The binder covers a largely helical patch on a thiaminase-2/PQQC domain-containing protein from an unclassified Zixibacteria bacterium, taking in the target's N-terminus and an acidic, proline-containing stretch near its C-terminus. All structures and outcomes here are computed predictions, not measurements.

Target: MDAEKLIQNIKAQLKEIDAKIASHPYLSALDEGKVKREALKFFAGHQYHIINSDLRSIAHLISREGSPLGREFLQGILLGEAEALKGIITFGKSLGLTEEEMSLFEPLPAGFGYPAFVAWLGAYGSAAELAAAFLVNYQAWGANCGRMSKALNLKLNFKSEELKFFDLFANTPPEFQTQATAVVADGLSQGISPHLIERAARLLQGYELMFWDCMYSALSSK

Starting 64-residue binder: NIYDKLRAALRKTSTQAEAEKALVTWFRAYTRANGIKSNSPEGRAIHAEGQKIYQAFMRRRRAQ

Structure prediction before any mutation:
């Protein structure tokens, strides 16, 4: 199986769910000034726990990965997550949270499905599965982060240094997709099932949408 | 020309994974050596042209 063709097929299969993520009503609510500081604390608290879990899950996958290509890719992801952690702590502090308050925040099940699945991939998956899933996820997630950064800056007066978490993902380097595709190609040549690669991307995007639904549902409870 | 090293690196590859890695390795080396931020408009344009070269190379390899 050609890795570029497989990724093309995955993106085609996920077109509807990616559109739902990209046009999520949470983003419209933010643009319209309906997302207040308390709701942003809810976002920051969830992301703090997601990132801390993903750091451990990706490190676990690195320890199991025999392919130098897969390890190199996963090391890059791990470094990015470490930078994201610094960014979310800074964002949380700009909202008036301490790091202790973020660590004691209790995620909802719907907001924790994503990191639970990444942990599952860390324990049972392959670098190829994670590479395909993150390749697709970062495109949609990165676009949403860019939209959030812009709205937070222009409408809520957050400073650029407070928005580095969002800008990190909004400005994903162009070679990320090429590197992830190399890992998928390597996994296919080593016998990783194309179906399992497709499934990982499908499941992760399902949990991504669930996260955004979780953030949005919290707006109505206030 | 700035893409000659990329073409040379691609010719040394035999698998899709190796060719994709060759593009990434070339791009990072070139942008670092020239002080170009990878996610800048210039960096993106260089990567896009490298991607076109990679695709043309792979089409030729498949056609044999």
């Amino acid at each position: 199986m050609d890795a570029e063709k497989l990724i093309q097929n995955i993106k085609a299969q996920l077109k509807e769910i990616d559109a739902k993520i990209a046009s999520h009503p949470y983003l419209s609510a933010l643009d319209e000034g309906k997302v207040k500081r308390e709701a942003l604390k809810f976002f920051a608290g969830h992301q703090y726990h997601i990132i801390n879990s993903d750091l451990r899950s990706i490190a676990h996958l690195i320890s199991r990965e025999g392919s130098p290509l897969g390890r190199e890719f996963l090391q890059g992801i791990l470094l990015g997550e470490a930078e994201a952690l610094k960014g979310i702590i800074t964002f949380g502090k700009s909202l008036g949270l301490t790091e202790e308050e973020m660590s004691l925040f209790e995620p909802l099940p719907a907001g924790f499905g994503y990191p639970a699945f990444v942990a599952w991939l860390g324990a049972y998956g392959s670098a190829a599965e994670l590479a395909a899933a993150f390749l697709v996820n970062y495109q949609a997630w990165g676009a949403n982060c860019g939209r959030m950064s812009k709205a937070l800056n222009l409408k809520l007066n957050f400073k650029s240094e407070e928005l580095k978490f969002f800008d990190l993902f909004a400005n994903t380097p162009p070679e990320f997709q090429t590197q992830a595709t190399a890992v998928v190609a390597d996994g296919l040549s080593q016998g990783i099932s194309p179906h399992l690669i497709e499934r990982a991307a499908r499941l992760l995007q399902g949990y991504e949408l669930m996260f955004w639904d979780c953030m949005y549902s919290a707006l109505s409870s206030k | 020309n700035i893409y000659d090293k990329l073409r040379a690196a691609l010719r040394k590859t035999s698998t899709q994974a190796e060719a994709e890695k060759a593009l990434v390795t070339w791009f990072r080396a070139y942008t670092r050596a020239n002080g170009i931020k990878s996610n800048s408009p210039e960096g993106r344009a260089i990567h896009a042209e490298g991607q076109k070269i990679y695709q043309a190379f792979m089409r030729r390899r498949r056609a044999q």

Each mutant is built on and compared with the incumbent, the best design so far. Swapped residues are the binder's, and the partners they touch are the target's.

## Mutant 1

Glu20, in helix 2, rests on Thr178, Thr181 and Ala182 near the like-charged Glu4, while loop residue Asn39 hydrogen-bonds to Asn171's backbone. Would Glu20→Lys/Asn39→Gln make the binder better?

Prediction: Probably not; it looks far worse. No reliable bound arrangement emerges, and either swap could be responsible.

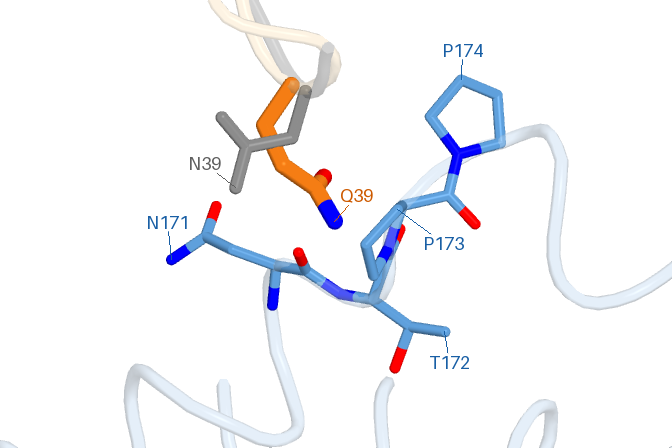
Asn39→Gln overlaid on the incumbent's pose near Asn171, with the old side chain gray, the new orange and target residues blue. Each close-up shows one of several predicted models, with close polar atoms joined by dashes; a bond that most other predictions lack is treated as absent in the text.

## Mutant 2

Ser38, in the loop, only grazes Pro173, Pro174 and Glu175. Does Ser38→Arg make the modelled binder stickier?

Prediction: No, about equally sticky. Arginine lies against Pro173 and forms a salt bridge with Glu175, but water may compete for such a charge pair.

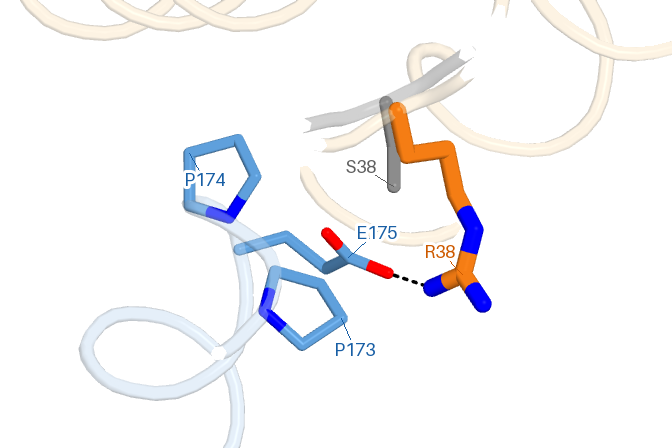
Ser38→Arg with Pro173, Pro174 and Glu175.

## Mutant 3

Asn39 both touches and hydrogen-bonds to Asn171. Does Asn39→Leu weaken predicted binding?

Prediction: Yes, severely. The binder has no dependable placement. Leucine is similar in size but cannot hydrogen-bond through its side chain, which may cost the loop an anchor.

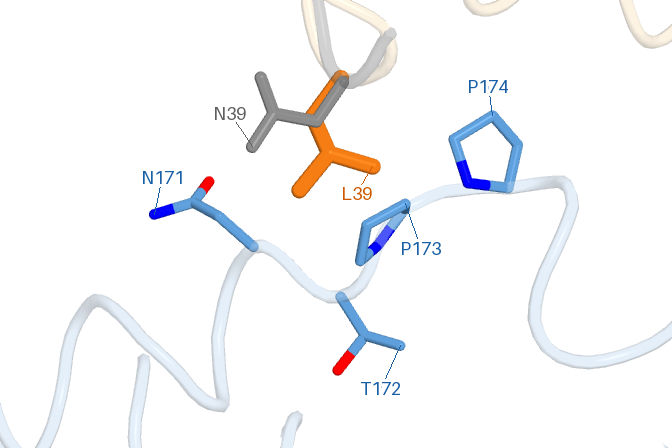
Asn39→Leu overlaid on the incumbent's pose near Asn171 and Thr172.

## Mutant 4

Val24, in helix 2, sits on Glu175, Thr178 and Gln179, and Ser38 hardly reaches the target. Would Val24→Tyr/Ser38→Arg improve the binder?

Prediction: Probably, yes, and both swaps enter the incumbent. Tyrosine keeps valine's partners and extends to Glu72, packing and hydrogen-bonding there. Arg38 again pairs with Glu175, but did little alone, so tyrosine likely supplies the gain.

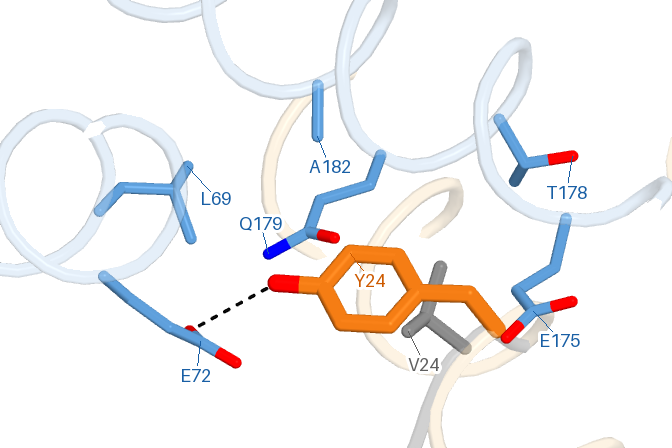
Val24→Tyr with Glu72, Glu175, Thr178 and Gln179.

## Mutant 5

Tyr24 reaches Glu72, while His47, in helix 3, leans on Pro174 and Glu175 and hydrogen-bonds to Thr178. Is Tyr24→Val/His47→Tyr expected to be stickier?

Prediction: No, much less sticky. Valine gives up Glu72, which probably explains part of the drop. Tyr47 keeps histidine's contacts, so any harm from it has no evident cause.

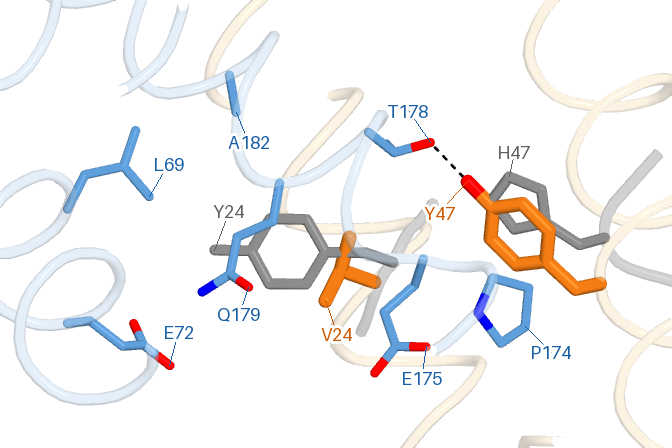
Tyr24→Val/His47→Tyr with Glu72, Pro174, Glu175 and Thr178.

## Mutant 6

Phe27, in helix 2, lies against Pro174 and Glu175. Does Phe27→Asn weaken modelled binding?

Prediction: Yes, greatly, leaving no trustworthy complex. Aromatic rings stack well on proline, and a small polar amide probably cannot replace that surface.

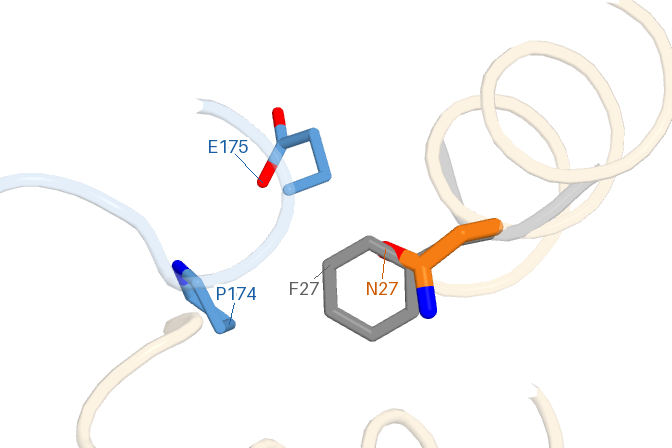
Phe27→Asn overlaid on the incumbent's pose beside Pro174 and Glu175.

## Mutant 7

Glu20 contacts Thr178, Thr181 and Ala182, close to Glu4. Would Glu20→Leu make the binder better?

Prediction: Probably, yes; it becomes the incumbent. Leucine covers the same residues, likely suiting their methyl groups while removing repulsion from Glu4.

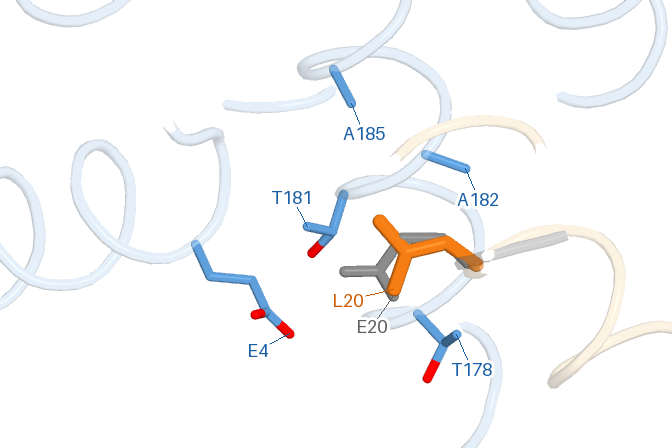
Glu20→Leu with Glu4, Thr178, Thr181 and Ala182.

## Mutant 8

Arg38 touches Pro173 and forms a salt bridge with Glu175. Does Arg38→Asn make the modelled binder stickier?

Prediction: No, about as sticky, so arginine stays. Asparagine still meets Pro173 and hydrogen-bonds to Glu175, suggesting that positive charge is optional here.

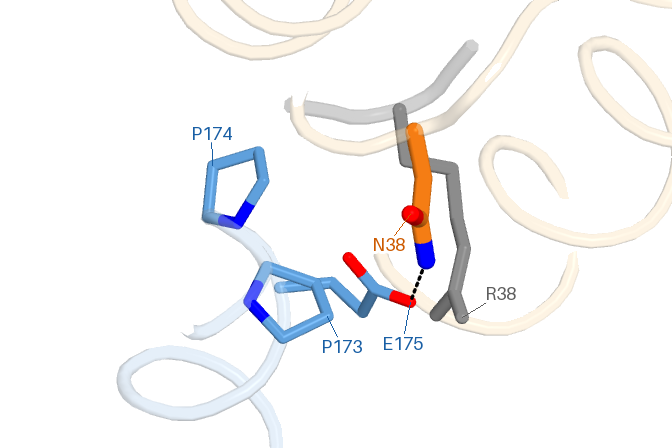
Arg38→Asn with Pro173 and Glu175.

## Mutant 9

Leu20 covers Thr178, Thr181 and Ala182, and Arg62, in helix 3, pairs with Asp2. Does Leu20→Phe/Arg62→Glu weaken predicted binding?

Prediction: Yes, it does. Phenylalanine additionally reaches Glu4, which loses its contacts with the binder's Tyr54 and Gln55, and Glu62 finds no lasting partner. Crowding or the lost salt bridge could be to blame.

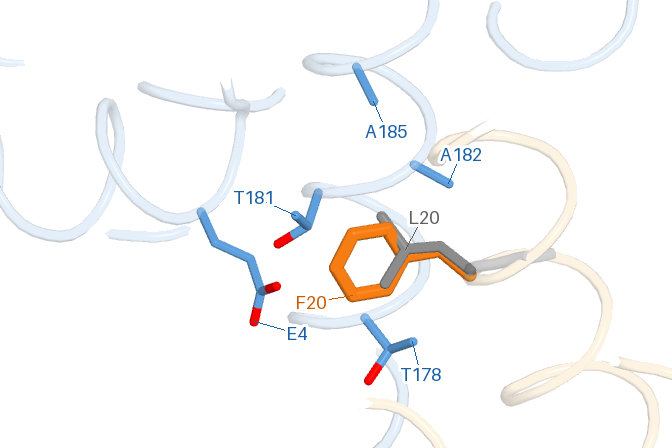
Leu20→Phe with Glu4, Thr178, Thr181 and Ala182.

## Mutant 10

Gln16, in helix 2, touches Ala185 and hydrogen-bonds to Asp2 and Ala3's backbone; Leu20 sits on Thr178, Thr181 and Ala182. Would Gln16→Arg/Leu20→Glu give a better binder?

Prediction: Probably not; it looks much worse. Arginine gains salt bridges to Asp2 and Glu4 but drops the backbone bond. Glu20 restores the like-charge pairing with Glu4, a likely contributor; arginine's own effect is unresolved.

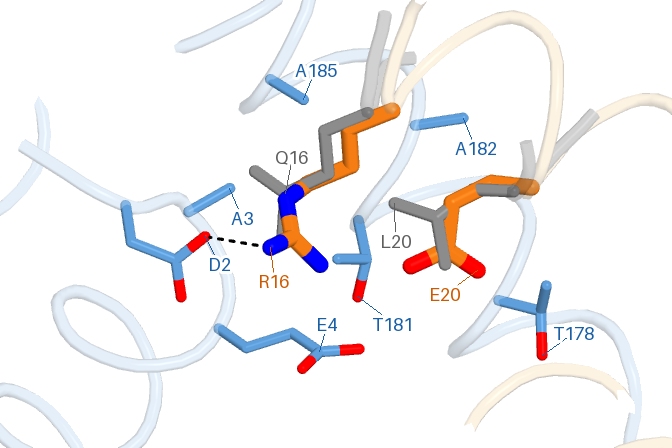
Gln16→Arg/Leu20→Glu with Asp2, Ala3, Glu4 and Thr181.

## Mutant 11

In helix 3, Arg44 just brushes Pro174 and Tyr54 rests on Glu4. Is Arg44→Lys/Tyr54→Phe expected to be stickier?

Prediction: No, about equally sticky. Both conservative swaps preserve those contacts, so tyrosine's hydroxyl seems dispensable. Neither is kept.

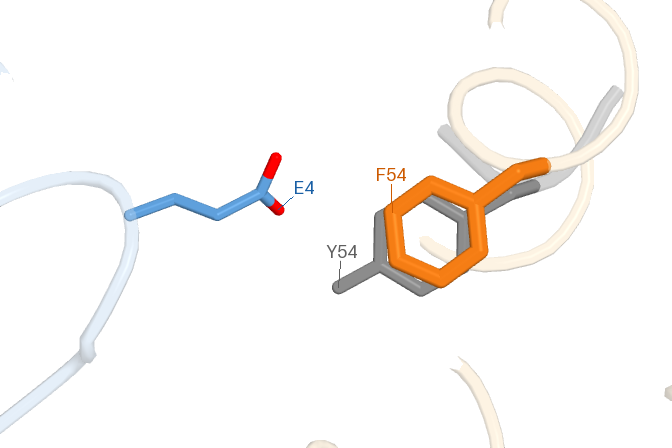
Tyr54→Phe with Glu4.

## Mutant 12

Leu20 nestles against Thr178, Thr181 and Ala182. Does Leu20→Ile weaken modelled binding?

Prediction: Yes, it does. Isoleucine has the same partners, but elsewhere Glu72 loses packing with the binder's Tyr24 and a salt bridge with its Arg28. Branching nearer the backbone may shift how the helix sits.

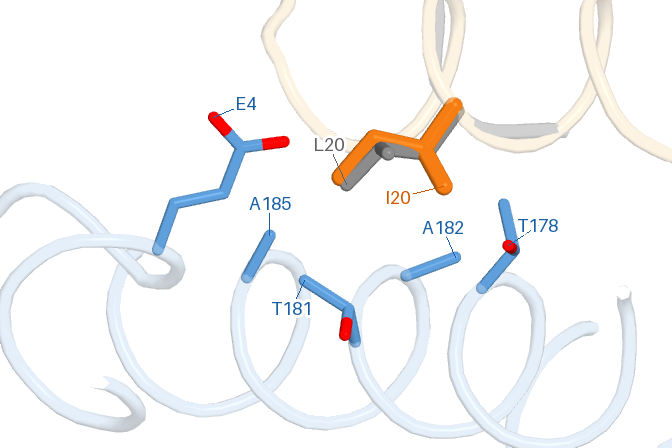
Leu20→Ile with Thr178, Thr181 and Ala182.

## Mutant 13

Lys21, in helix 2, touches Leu69. Would Lys21→Tyr make the binder better?

Prediction: Probably not; it looks unchanged. The ring meets Leu69 and hydrogen-bonds to Glu72, but the binder's Tyr24 lets go of Glu72. One tyrosine seems merely to take over from the other.

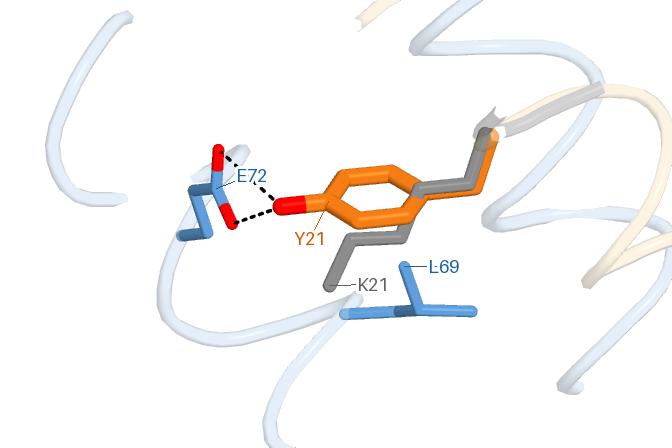
Lys21→Tyr with Leu69 and Glu72.

## Mutant 14

Arg62 forms a salt bridge with Asp2. Does Arg62→Asp make the modelled binder stickier?

Prediction: No, about equally sticky. Aspartate makes no stable contact, suggesting that this bridge, near two potentially mobile chain ends, is worth little.

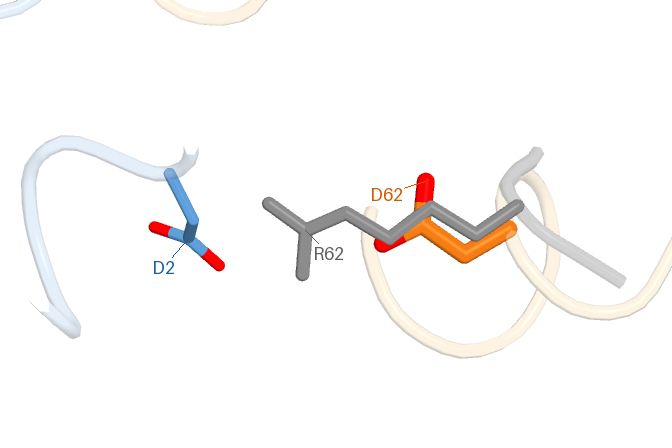
Arg62→Asp with Asp2.

## Mutant 15

Leu20 lies on Thr178, Thr181 and Ala182. Does Leu20→Phe alone weaken predicted binding?

Prediction: Yes, it does. The ring again reaches Glu4, which loses contact with the binder's Tyr54. It seems too bulky here, and could by itself account for mutant 9.

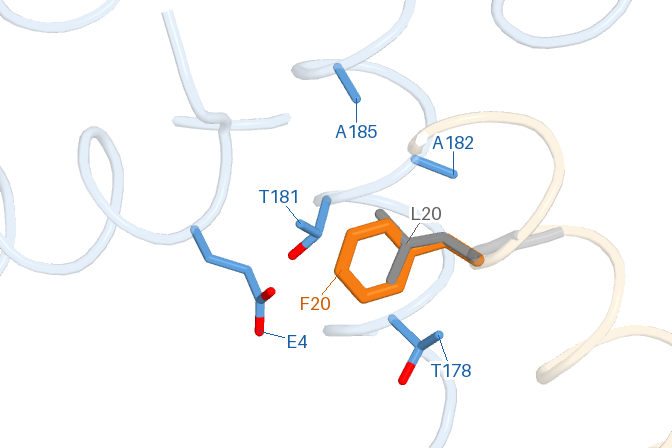
Leu20→Phe with Glu4, Thr178, Thr181 and Ala182.

## Mutant 16

Phe27 rests on Pro174 and Glu175, and Arg38 on Pro173 and Glu175. Would Phe27→Arg/Arg38→Phe improve the binder?

Prediction: Probably not; it looks far worse. Arg27 trades the ring's packing for a hydrogen bond to Thr178, while Phe38 spreads along Asn171 through Pro174. The binder's Leu20 and Tyr24 also shed contacts. Mutant 6 makes losing Phe27 the likelier cause, though neither swap is isolated.

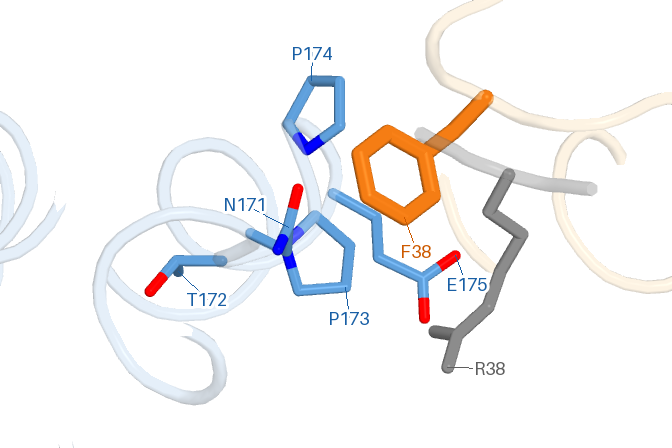
Arg38→Phe with Asn171, Thr172, Pro173 and Pro174.

## Mutant 17

Arg62's partner is Asp2. Is Arg62→His expected to be stickier?

Prediction: No, much the same. Shorter, mostly neutral histidine holds no steady contact, again implying that the bridge matters little.

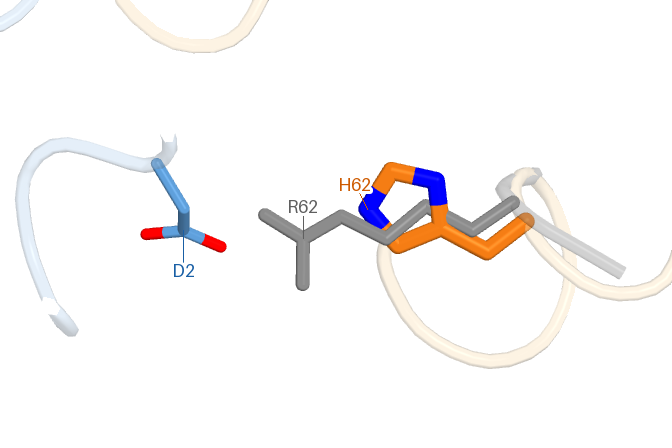
Arg62→His with Asp2.

## Mutant 18

Tyr24 spans Glu72, Glu175, Thr178 and Gln179, and Tyr54 rests on Glu4. Does Tyr24→Ile/Tyr54→Thr weaken modelled binding?

Prediction: Yes, it does. Isoleucine retains only Thr178 and Gln179, and threonine loses touch with Glu4. Both probably fall short in reach, but their shares cannot be separated.

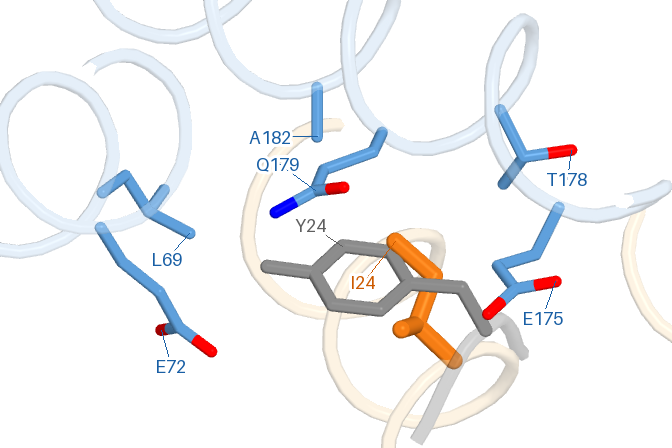
Tyr24→Ile with Glu72, Glu175, Thr178 and Gln179.

## What does this target want?

The best design is mutant 7, carrying Glu20→Leu/Val24→Tyr/Ser38→Arg. It is predicted to bind far better than the start, with a confidently modelled interface.

Final binder: NIYDKLRAALRKTSTQAEALKALYTWFRAYTRANGIKRNSPEGRAIHAEGQKIYQAFMRRRRAQ

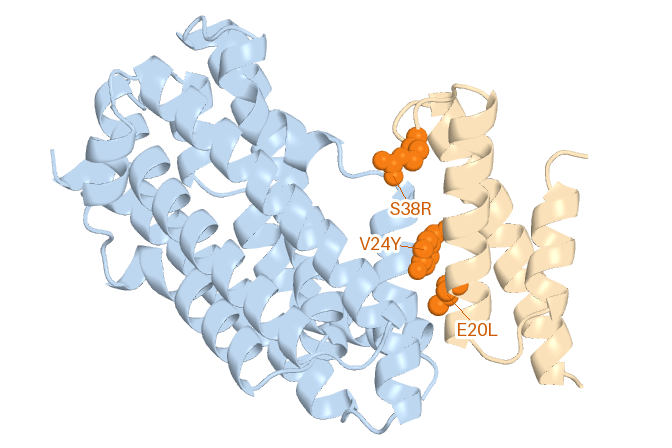
The final complex, with the target pale blue, the binder pale orange and side chains changed from the start as orange spheres.

The predictions favor an interface carried by the binder's helix 2. Position 20 prefers leucine on the target's Thr178, Thr181 and Ala182, where glutamate, isoleucine and phenylalanine all fare worse. Position 24 favors tyrosine, long and polar-tipped enough to reach the target's Glu72. Position 27 appears to need its aromatic ring against the target's Pro174, and loop position 39 favors asparagine, hydrogen-bonded to the target's Asn171. The binder's Gln16 and His47 are prudent to keep, although each changes only alongside another swap.

Binder positions 21, 38, 44 and 62 look more tolerant, and 54 accepts either aromatic tried. Despite the target's acidic surface, added salt bridges bring no clear gain. The predictions argue against charge or excess bulk at 20, shorter aliphatic side chains at 24, polar replacements at 27 and a hydrophobic replacement at 39.